The binder covers a mostly helical surface of a sigma-70 family RNA polymerase sigma factor, where exposed aromatic and aliphatic side chains lie among charged ones. All structures and binding effects described here are predictions, and none has been measured.

Target: MTNRHESSAEPPPRPGEPAEVPLEFTAFCELHRPRYLSYARVWLTEHSAAAVAVQQAFAEIAVHWRELMGSSNPTAHAWEILRGTVADHTRQATPAPDRHPADDDLAILHYVVGLAAPEIADVIGTDAASVAGRLRRTMLREASGW

Starting binder: LSEQDLELLEFMSLAKLLLDQAAISKEMKLEIADKRERKVKREAEDPEHKKKMIEKIEKFRKLVKKQ

Backbone model:
């Protein structure tokens, strides 16, 4: 039996088991899954399609987990991965997809998913005052057109 | 602006956003309208505001069905 002394080395998985993931990654996924799923459903409509997109986003976040946790804003980075994954799955259903501003996602999170500004801030990795201001600007811009 | 005026403007803004998004299905847009109508019927205390909200929701439904 070989002994490993490297503090950064991950132990090999036991035969027949999937590779281990850090506990903080599992906690991150449990925290964000309901809100990520509710967002994805808006674009993908069916629960199963939304669940596939969210699981793919979590798989990508897992691949980049150490880099993400070393960054200045892990939550914002994870949110952009989810947003991009949902967009990719949406484009598969709509080959010439419309570009949408990031502020449309705030309106979706607030008015459709039902999140308050502080909750949105926690999901997308920003502050509640920024969310509140951006939502107000979106409301005034869109209402003037209708 | 009153709270009722804001609720109406917020829905009108949401409706325009949804109508402009071809990538969001008609089924999802109608589900959103149904949920908003149930909320309005449950919570609205002013009959005139309730009527205005329901009228905007129905306008939205008609436009969605034309897409």
């Amino acid at each position: 039996m070989t002994n490993r002394h490297e503090s950064s080395a991950e132990p090999p998985p036991r035969p027949g088991e999937p590779a281990e993931v850090p506990l903080e990654f599992t906690a991150f996924c449990e925290l964000h899954r309901p809100r990520y799923l509710s967002y994805a459903r808006v674009w993908l409509t069916e629960h199963s399609a939304a669940a596939v997109a969210v699981q793919q986003a979590f798989a990508e976040i897992a691949v980049h987990w150490r880099e993400l946790m070393g960054s200045s804003n892990p939550t914002a980075h994870a949110w952009e991965i989810l947003r991009g994954t949902v967009a990719d799955h949406t484009r598969q259903a709509t080959p010439a997809p419309d570009r949408h501003p990031a502020d449309d996602d705030l309106a979706i999170l607030h008015y459709v998913v039902g999140l308050a500004a502080p909750e949105i801030a926690d999901v997308i990795g920003t502050d509640a005052a920024s969310v509140a201001g951006r939502l107000r600007r979106t409301m005034l811009r869109e209402a003037s057109g209708w | 602006l009153s709270e009722q005026d804001l609720e109406l403007l917020e829905f009108m803004s949401l409706a325009k956003l949804l109508l402009d998004q071809a990538a969001i299905s008609k089924e999802m847009k109608l589900e959103i309208a149904d949920k908003r109508e149930r909320k309005v019927k449950r919570e609205a205390e002013d009959p005139e505001h309730k009527k205005k909200m329901i009228e905007k929701i129905e306008k939205f439904r008609k436009l969605v069905k034309k897409q």

The binder's first helix lies along target Tyr111, Val112 and the stretch from Met139 to Trp146. The following loop and second helix cover target Arg41, Val42, Trp43 and Thr45, while the third helix reaches Trp146. Each design makes one substitution in the reference, the best design so far, which is initially the starting binder.

## Design 1: Ala23

With glycine in place of Ala23, the design ranks far lower. In the reference, this loop alanine rests against target Trp43; with glycine, no reliable binding pose emerges. Losing the methyl group and loosening the backbone could both contribute.

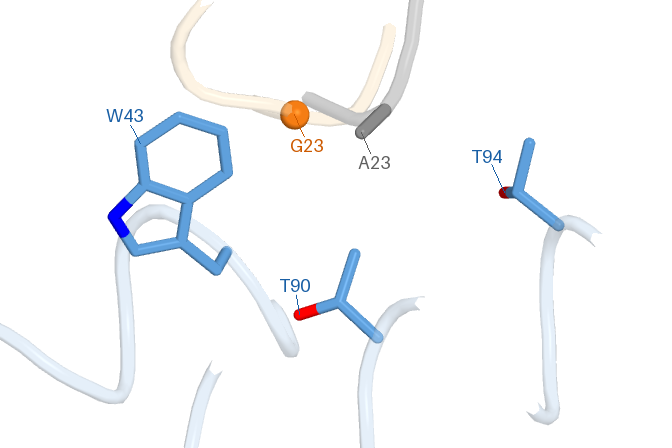
Glycine in place of Ala23, overlaid on the earlier pose, with the old side chain gray, the new residue orange and target Trp43, Thr90 and Thr94 blue. The close-ups each come from a single predicted structure, whose polar contacts are dashed; only those that persist from model to model count as bonds in the text.

## Design 2: Leu17

Isoleucine in place of Leu17 ranks higher and becomes the reference. Leucine in this first-helix position touches target Asp104, whereas isoleucine reaches both Asp104 and Glu142. Elsewhere, binder Met12 gains contact with target Ala143, and binder Lys56 and Phe60 with target Trp146. Branching nearer the backbone may fit better between the two acidic side chains and help seat the helix.

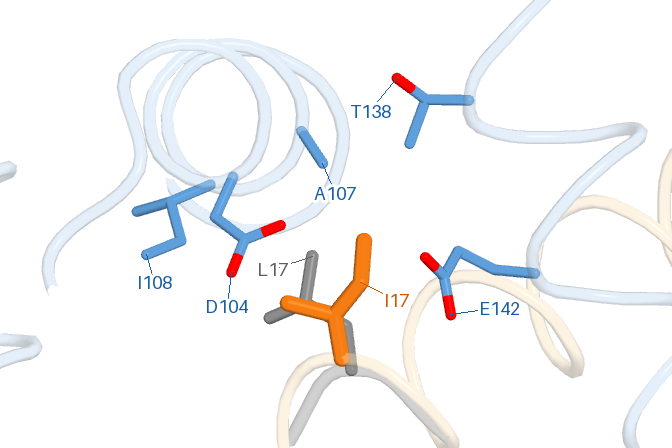
Isoleucine in place of Leu17, with target Asp104, Ala107, Ile108, Thr138 and Glu142.

## Design 3: Ala22

Proline in place of Ala22 gives a predicted stronger binder, so the reference now carries both Ile17 and Pro22. The alanine only grazes target Thr94, and proline makes no lasting target contact, although binder Ser13 now meets target Glu142. The benefit is probably indirect, with the ring restricting the loop to a shape suited to binding.

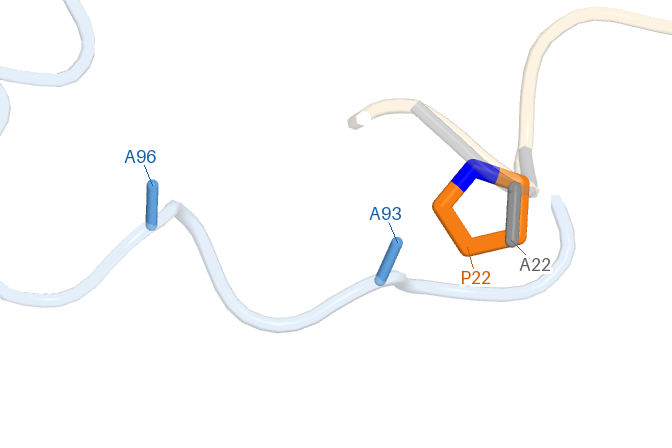
Proline in place of Ala22, with target Ala93 and Ala96.

## Design 4: Ser13

Alanine in place of Ser13 leaves the ranking about level, and serine stays. Both residues sit against target Met139, Glu142 and Ala143, suggesting that this first-helix site does not need the hydroxyl. A new hydrogen bond from the backbone of binder Ala23 to target Gln92 brings no evident advantage.

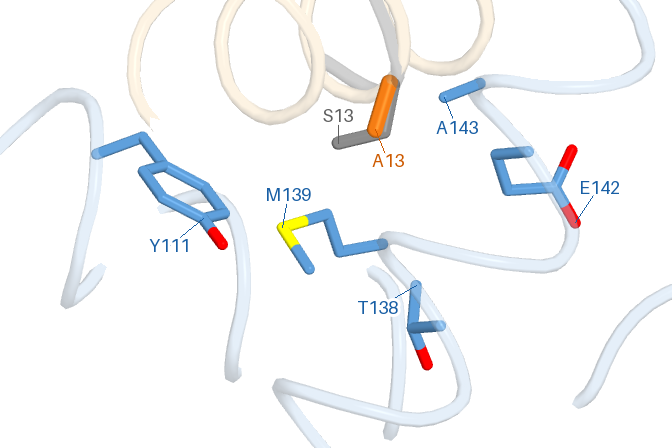
Alanine in place of Ser13, with target Tyr111, Thr138, Met139, Glu142 and Ala143.

## Design 5: Ile17

Aspartate in place of Ile17 is expected to make a much weaker binder. Isoleucine packs against target Asp104 and Glu142, but the aspartate version has no dependable pose. The likely problem is that a carboxylate between two others brings repulsion while also removing nonpolar surface.

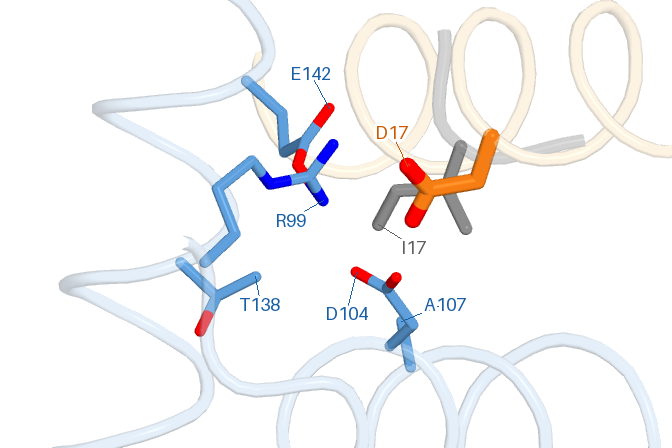
Aspartate in place of Ile17, with target Arg99, Asp104, Ala107, Thr138 and Glu142.

## Design 6: Lys35

The ranking hardly moves with glutamine in place of Lys35, and the reference is retained. This second-helix lysine has no persistent partner on the target, while glutamine hydrogen-bonds to the backbone of target Val112. The new bond may do little more than replace bonds to water.

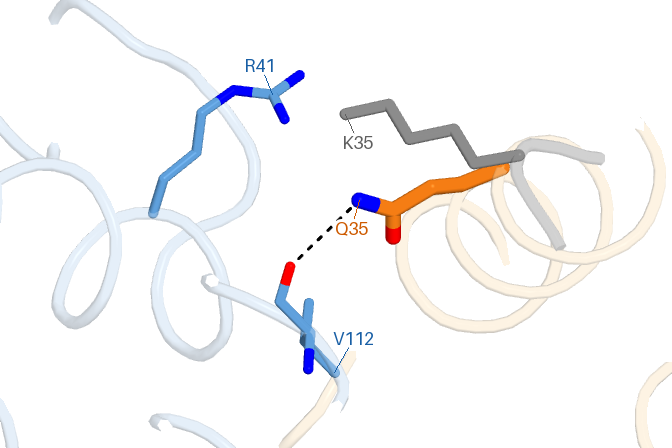
Glutamine in place of Lys35, with target Arg41 and Val112.

## Design 7: Met28

Putting aspartate in place of Met28 ranks the design far lower. From the second helix, methionine lies against target Arg41 and Val42; aspartate merely brushes Val42. Binder Met12, Leu14 and Leu19 also lose their respective contacts with target Ala143, Val112 and Trp146. Despite the nearby arginine, the site seems to need nonpolar reach more than an opposite charge.

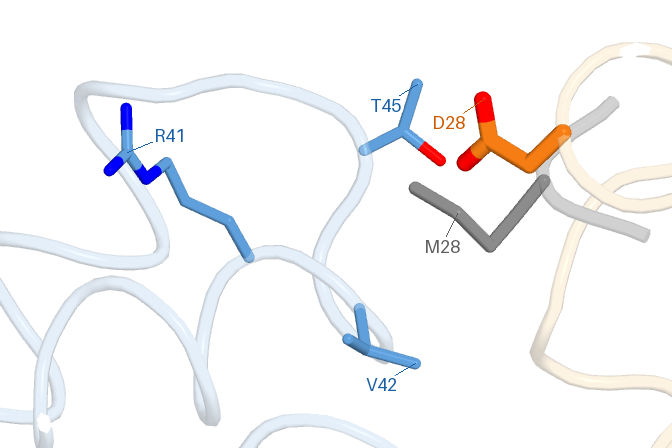
Aspartate in place of Met28, with target Arg41, Val42 and Thr45.

## Design 8: Gln21

Glycine in place of Gln21 yields a predicted weaker binder. The loop glutamine leans on target Trp43 and hydrogen-bonds to target Asp104, linking two parts of the surface. Glycine keeps neither contact, which plausibly explains the drop, though extra loop flexibility may add to it.

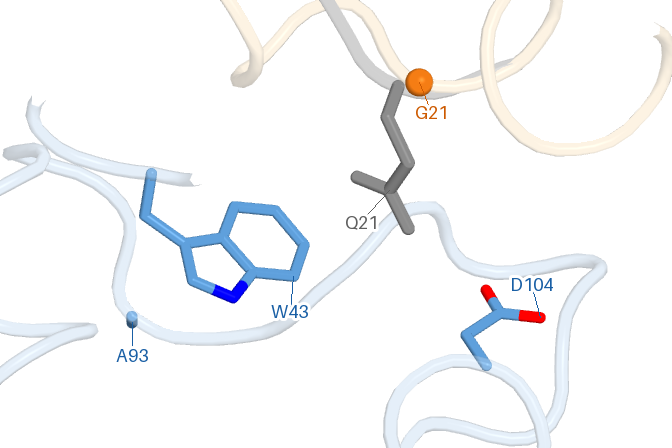
Glycine in place of Gln21, with target Trp43, Ala93 and Asp104.

## Design 9: Ile17

Valine in place of Ile17 ranks about the same, so isoleucine remains. Valine preserves the contacts with target Asp104 and Glu142, consistent with a preference for a nonpolar side chain branched near the backbone. Glu142 loses both its salt bridge to binder Lys16 and its unfavorable proximity to binder Asp20, changes that may offset each other.

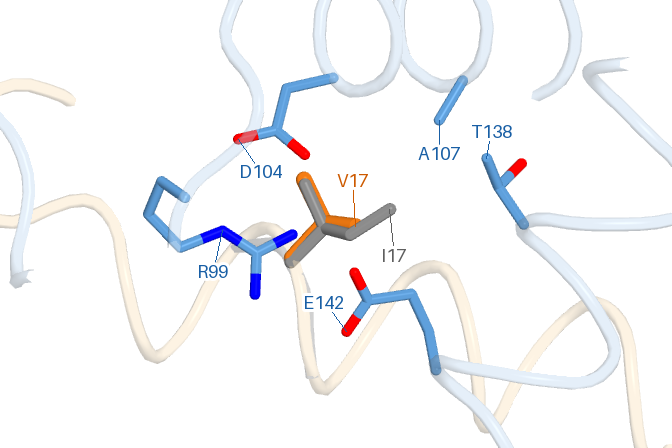
Valine in place of Ile17, with target Arg99, Asp104, Ala107, Thr138 and Glu142.

## Design 10: Leu19

With phenylalanine in place of Leu19, predicted binding is essentially unchanged, as is the reference. Either side chain reaches from the first helix to target Trp146. Binder Lys56 loses its contact with that tryptophan, and binder Met28 gains one with target Thr45. An aromatic ring apparently offers little here beyond what leucine provides.

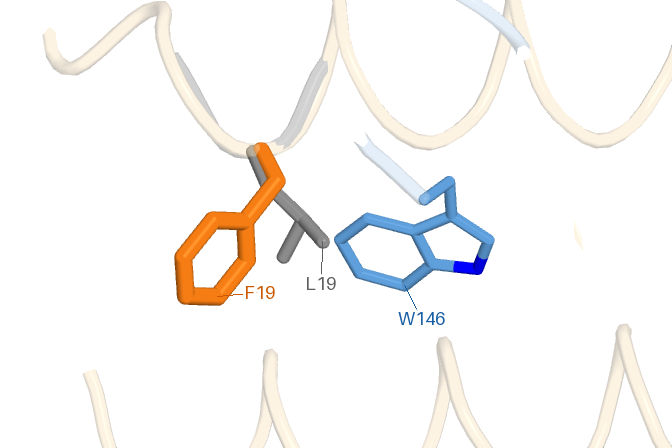
Phenylalanine in place of Leu19, with target Trp146.

## Design 11: Ile17

A design with glutamine in place of Ile17 ranks lower. Glutamine still touches target Glu142 but loses the packing against Asp104. It carries no charge, so repulsion is unlikely to be the whole story at this position: nonpolar shape seems to matter too, even between acidic neighbors.

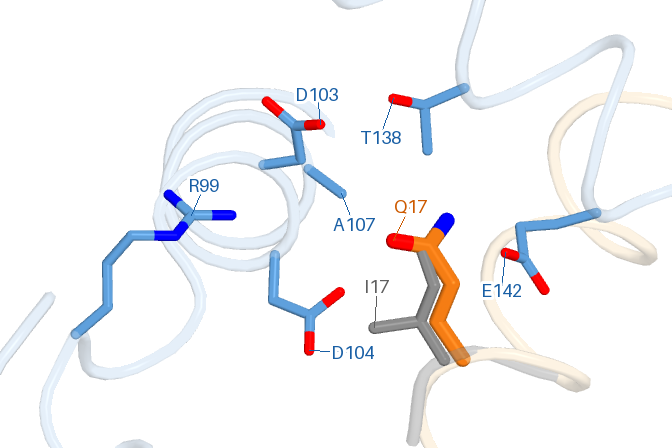
Glutamine in place of Ile17, with target Arg99, Asp103, Asp104, Ala107, Thr138 and Glu142.

## Design 12: Met12

Phenylalanine in place of Met12 is expected to weaken binding. Like methionine, it contacts target Ala143 and Trp146 from the first helix. However, binder Ser13 loses Ala143, and binder Lys16 and Lys56 lose Trp146. The rigid ring may disturb packing that the flexible methionine accommodates.

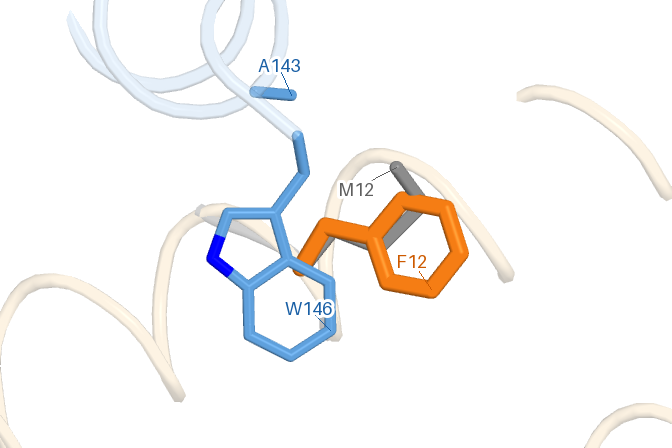
Phenylalanine in place of Met12, with target Ala143 and Trp146.

## Design 13: Arg36

Isoleucine in place of Arg36 ranks lower. The second-helix arginine hydrogen-bonds to the backbone of target Tyr111, which isoleucine's side chain cannot do, and no steady contact replaces the bond. Binder Ser13 also loses target Glu142 and Ala143, and binder Lys16 loses its salt bridge to Glu142. The arginine may therefore help position the wider interface.

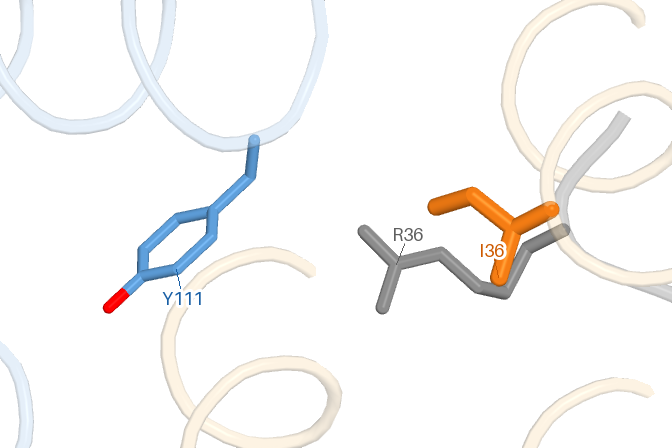
Isoleucine in place of Arg36, with target Tyr111.

## Design 14: Ser13

Glycine in place of Ser13 makes little difference to the ranking, and serine is kept. Contact with target Met139, Glu142 and Ala143 becomes marginal, and binder Leu6, Leu9 and Glu10 all lose Met139. New contacts may compensate: binder Ile17 reaches Met139, binder Gln21 meets target Pro97, and binder Glu10 hydrogen-bonds to target Tyr111.

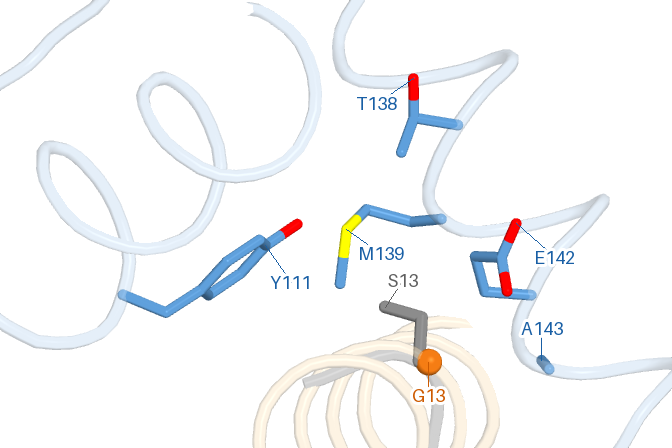
Glycine in place of Ser13, with target Tyr111, Thr138, Met139, Glu142 and Ala143.

## Design 15: Leu1

With isoleucine in place of Leu1, the design ranks alongside the reference without replacing it. The terminal leucine only skims target Arg136, and isoleucine has no stable contact, so there is probably little to gain or lose.

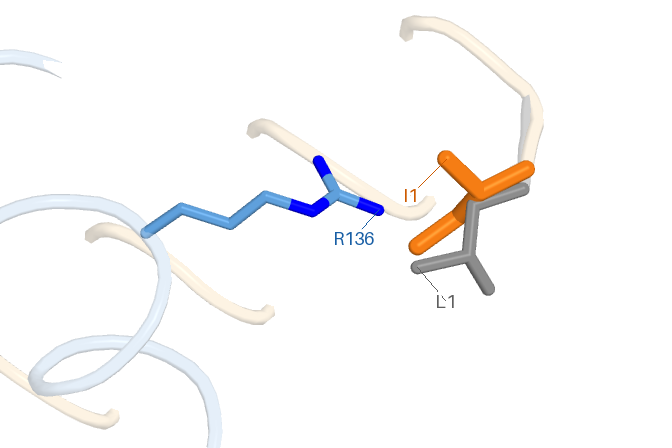
Isoleucine in place of Leu1, with target Arg136.

## Design 16: Leu1

Arginine in place of Leu1 has no appreciable effect on predicted binding, and leucine stays. The faint contact with target Arg136 disappears and nothing takes over. Tolerance of both charged and nonpolar residues suggests that this terminus lies largely outside the interface.

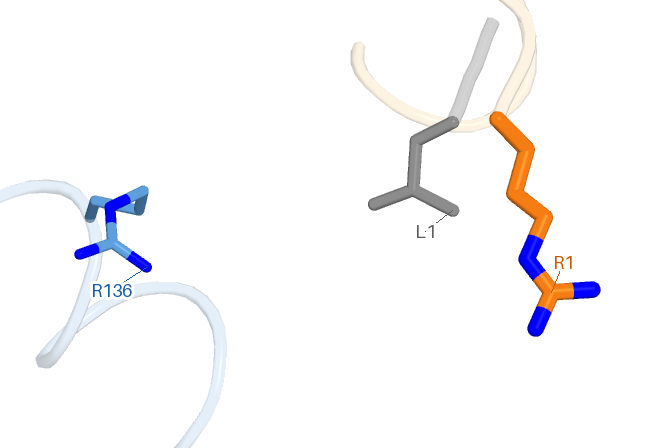
Arginine in place of Leu1, with target Arg136.

## Design 17: Leu63

Glutamate in place of Leu63 ranks about equally and is not carried forward. Leucine packs against target Trp146 from the third helix; glutamate keeps that packing and adds a hydrogen bond to the same residue. The bond may balance the cost of bringing a charge beside the ring.

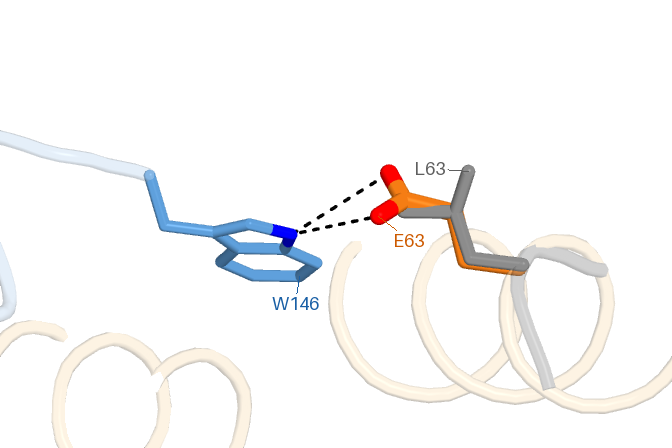
Glutamate in place of Leu63, with target Trp146.

## What the target wants

The best design overall is design 3, with isoleucine in place of Leu17 and proline in place of Ala22. It ranks far higher than the starting binder, and its interface is predicted with confidence.

Final binder: LSEQDLELLEFMSLAKILLDQPAISKEMKLEIADKRERKVKREAEDPEHKKKMIEKIEKFRKLVKKQ

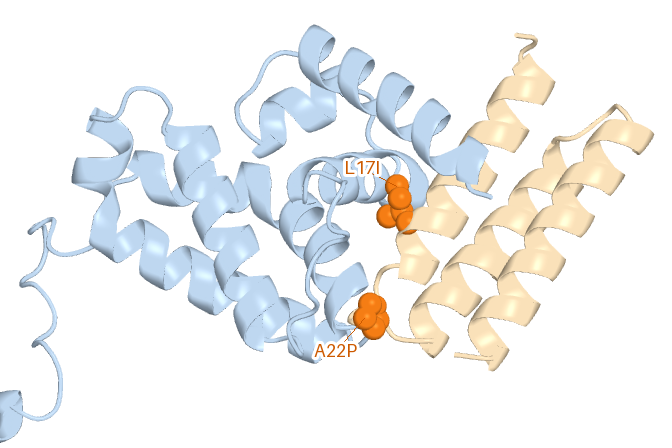
The final complex, with the target pale blue, the binder pale orange and the substituted Ile17 and Pro22 side chains as orange spheres.

The predictions favor a nonpolar, beta-branched residue, isoleucine or valine, at binder position 17, against target Asp104 and Glu142. In the binder's loop they favor proline at 22, with Gln21 and Ala23 resting on target Trp43. The second helix does best with methionine's nonpolar reach at 28, against target Arg41 and Val42, and a long hydrogen-bond donor such as arginine at 36, facing the target Tyr111 backbone.

Around target Trp146, flexible methionine is preferred to phenylalanine at binder position 12, while 19 accepts leucine or phenylalanine and 63 accepts leucine or glutamate. Binder position 13 tolerates each small residue tried, and 1 and 35 are indifferent to the substitutions made. The modelled interface also includes binder Leu6, Leu9 and Glu10 against target Met139, and binder Leu14 and Ile32 against target Val112, though these positions are untested.

The predictions argue most strongly against aspartate at binder position 17 or 28 and glycine at 23. They also disfavor glutamine at 17, glycine at 21, phenylalanine at 12 and isoleucine at 36.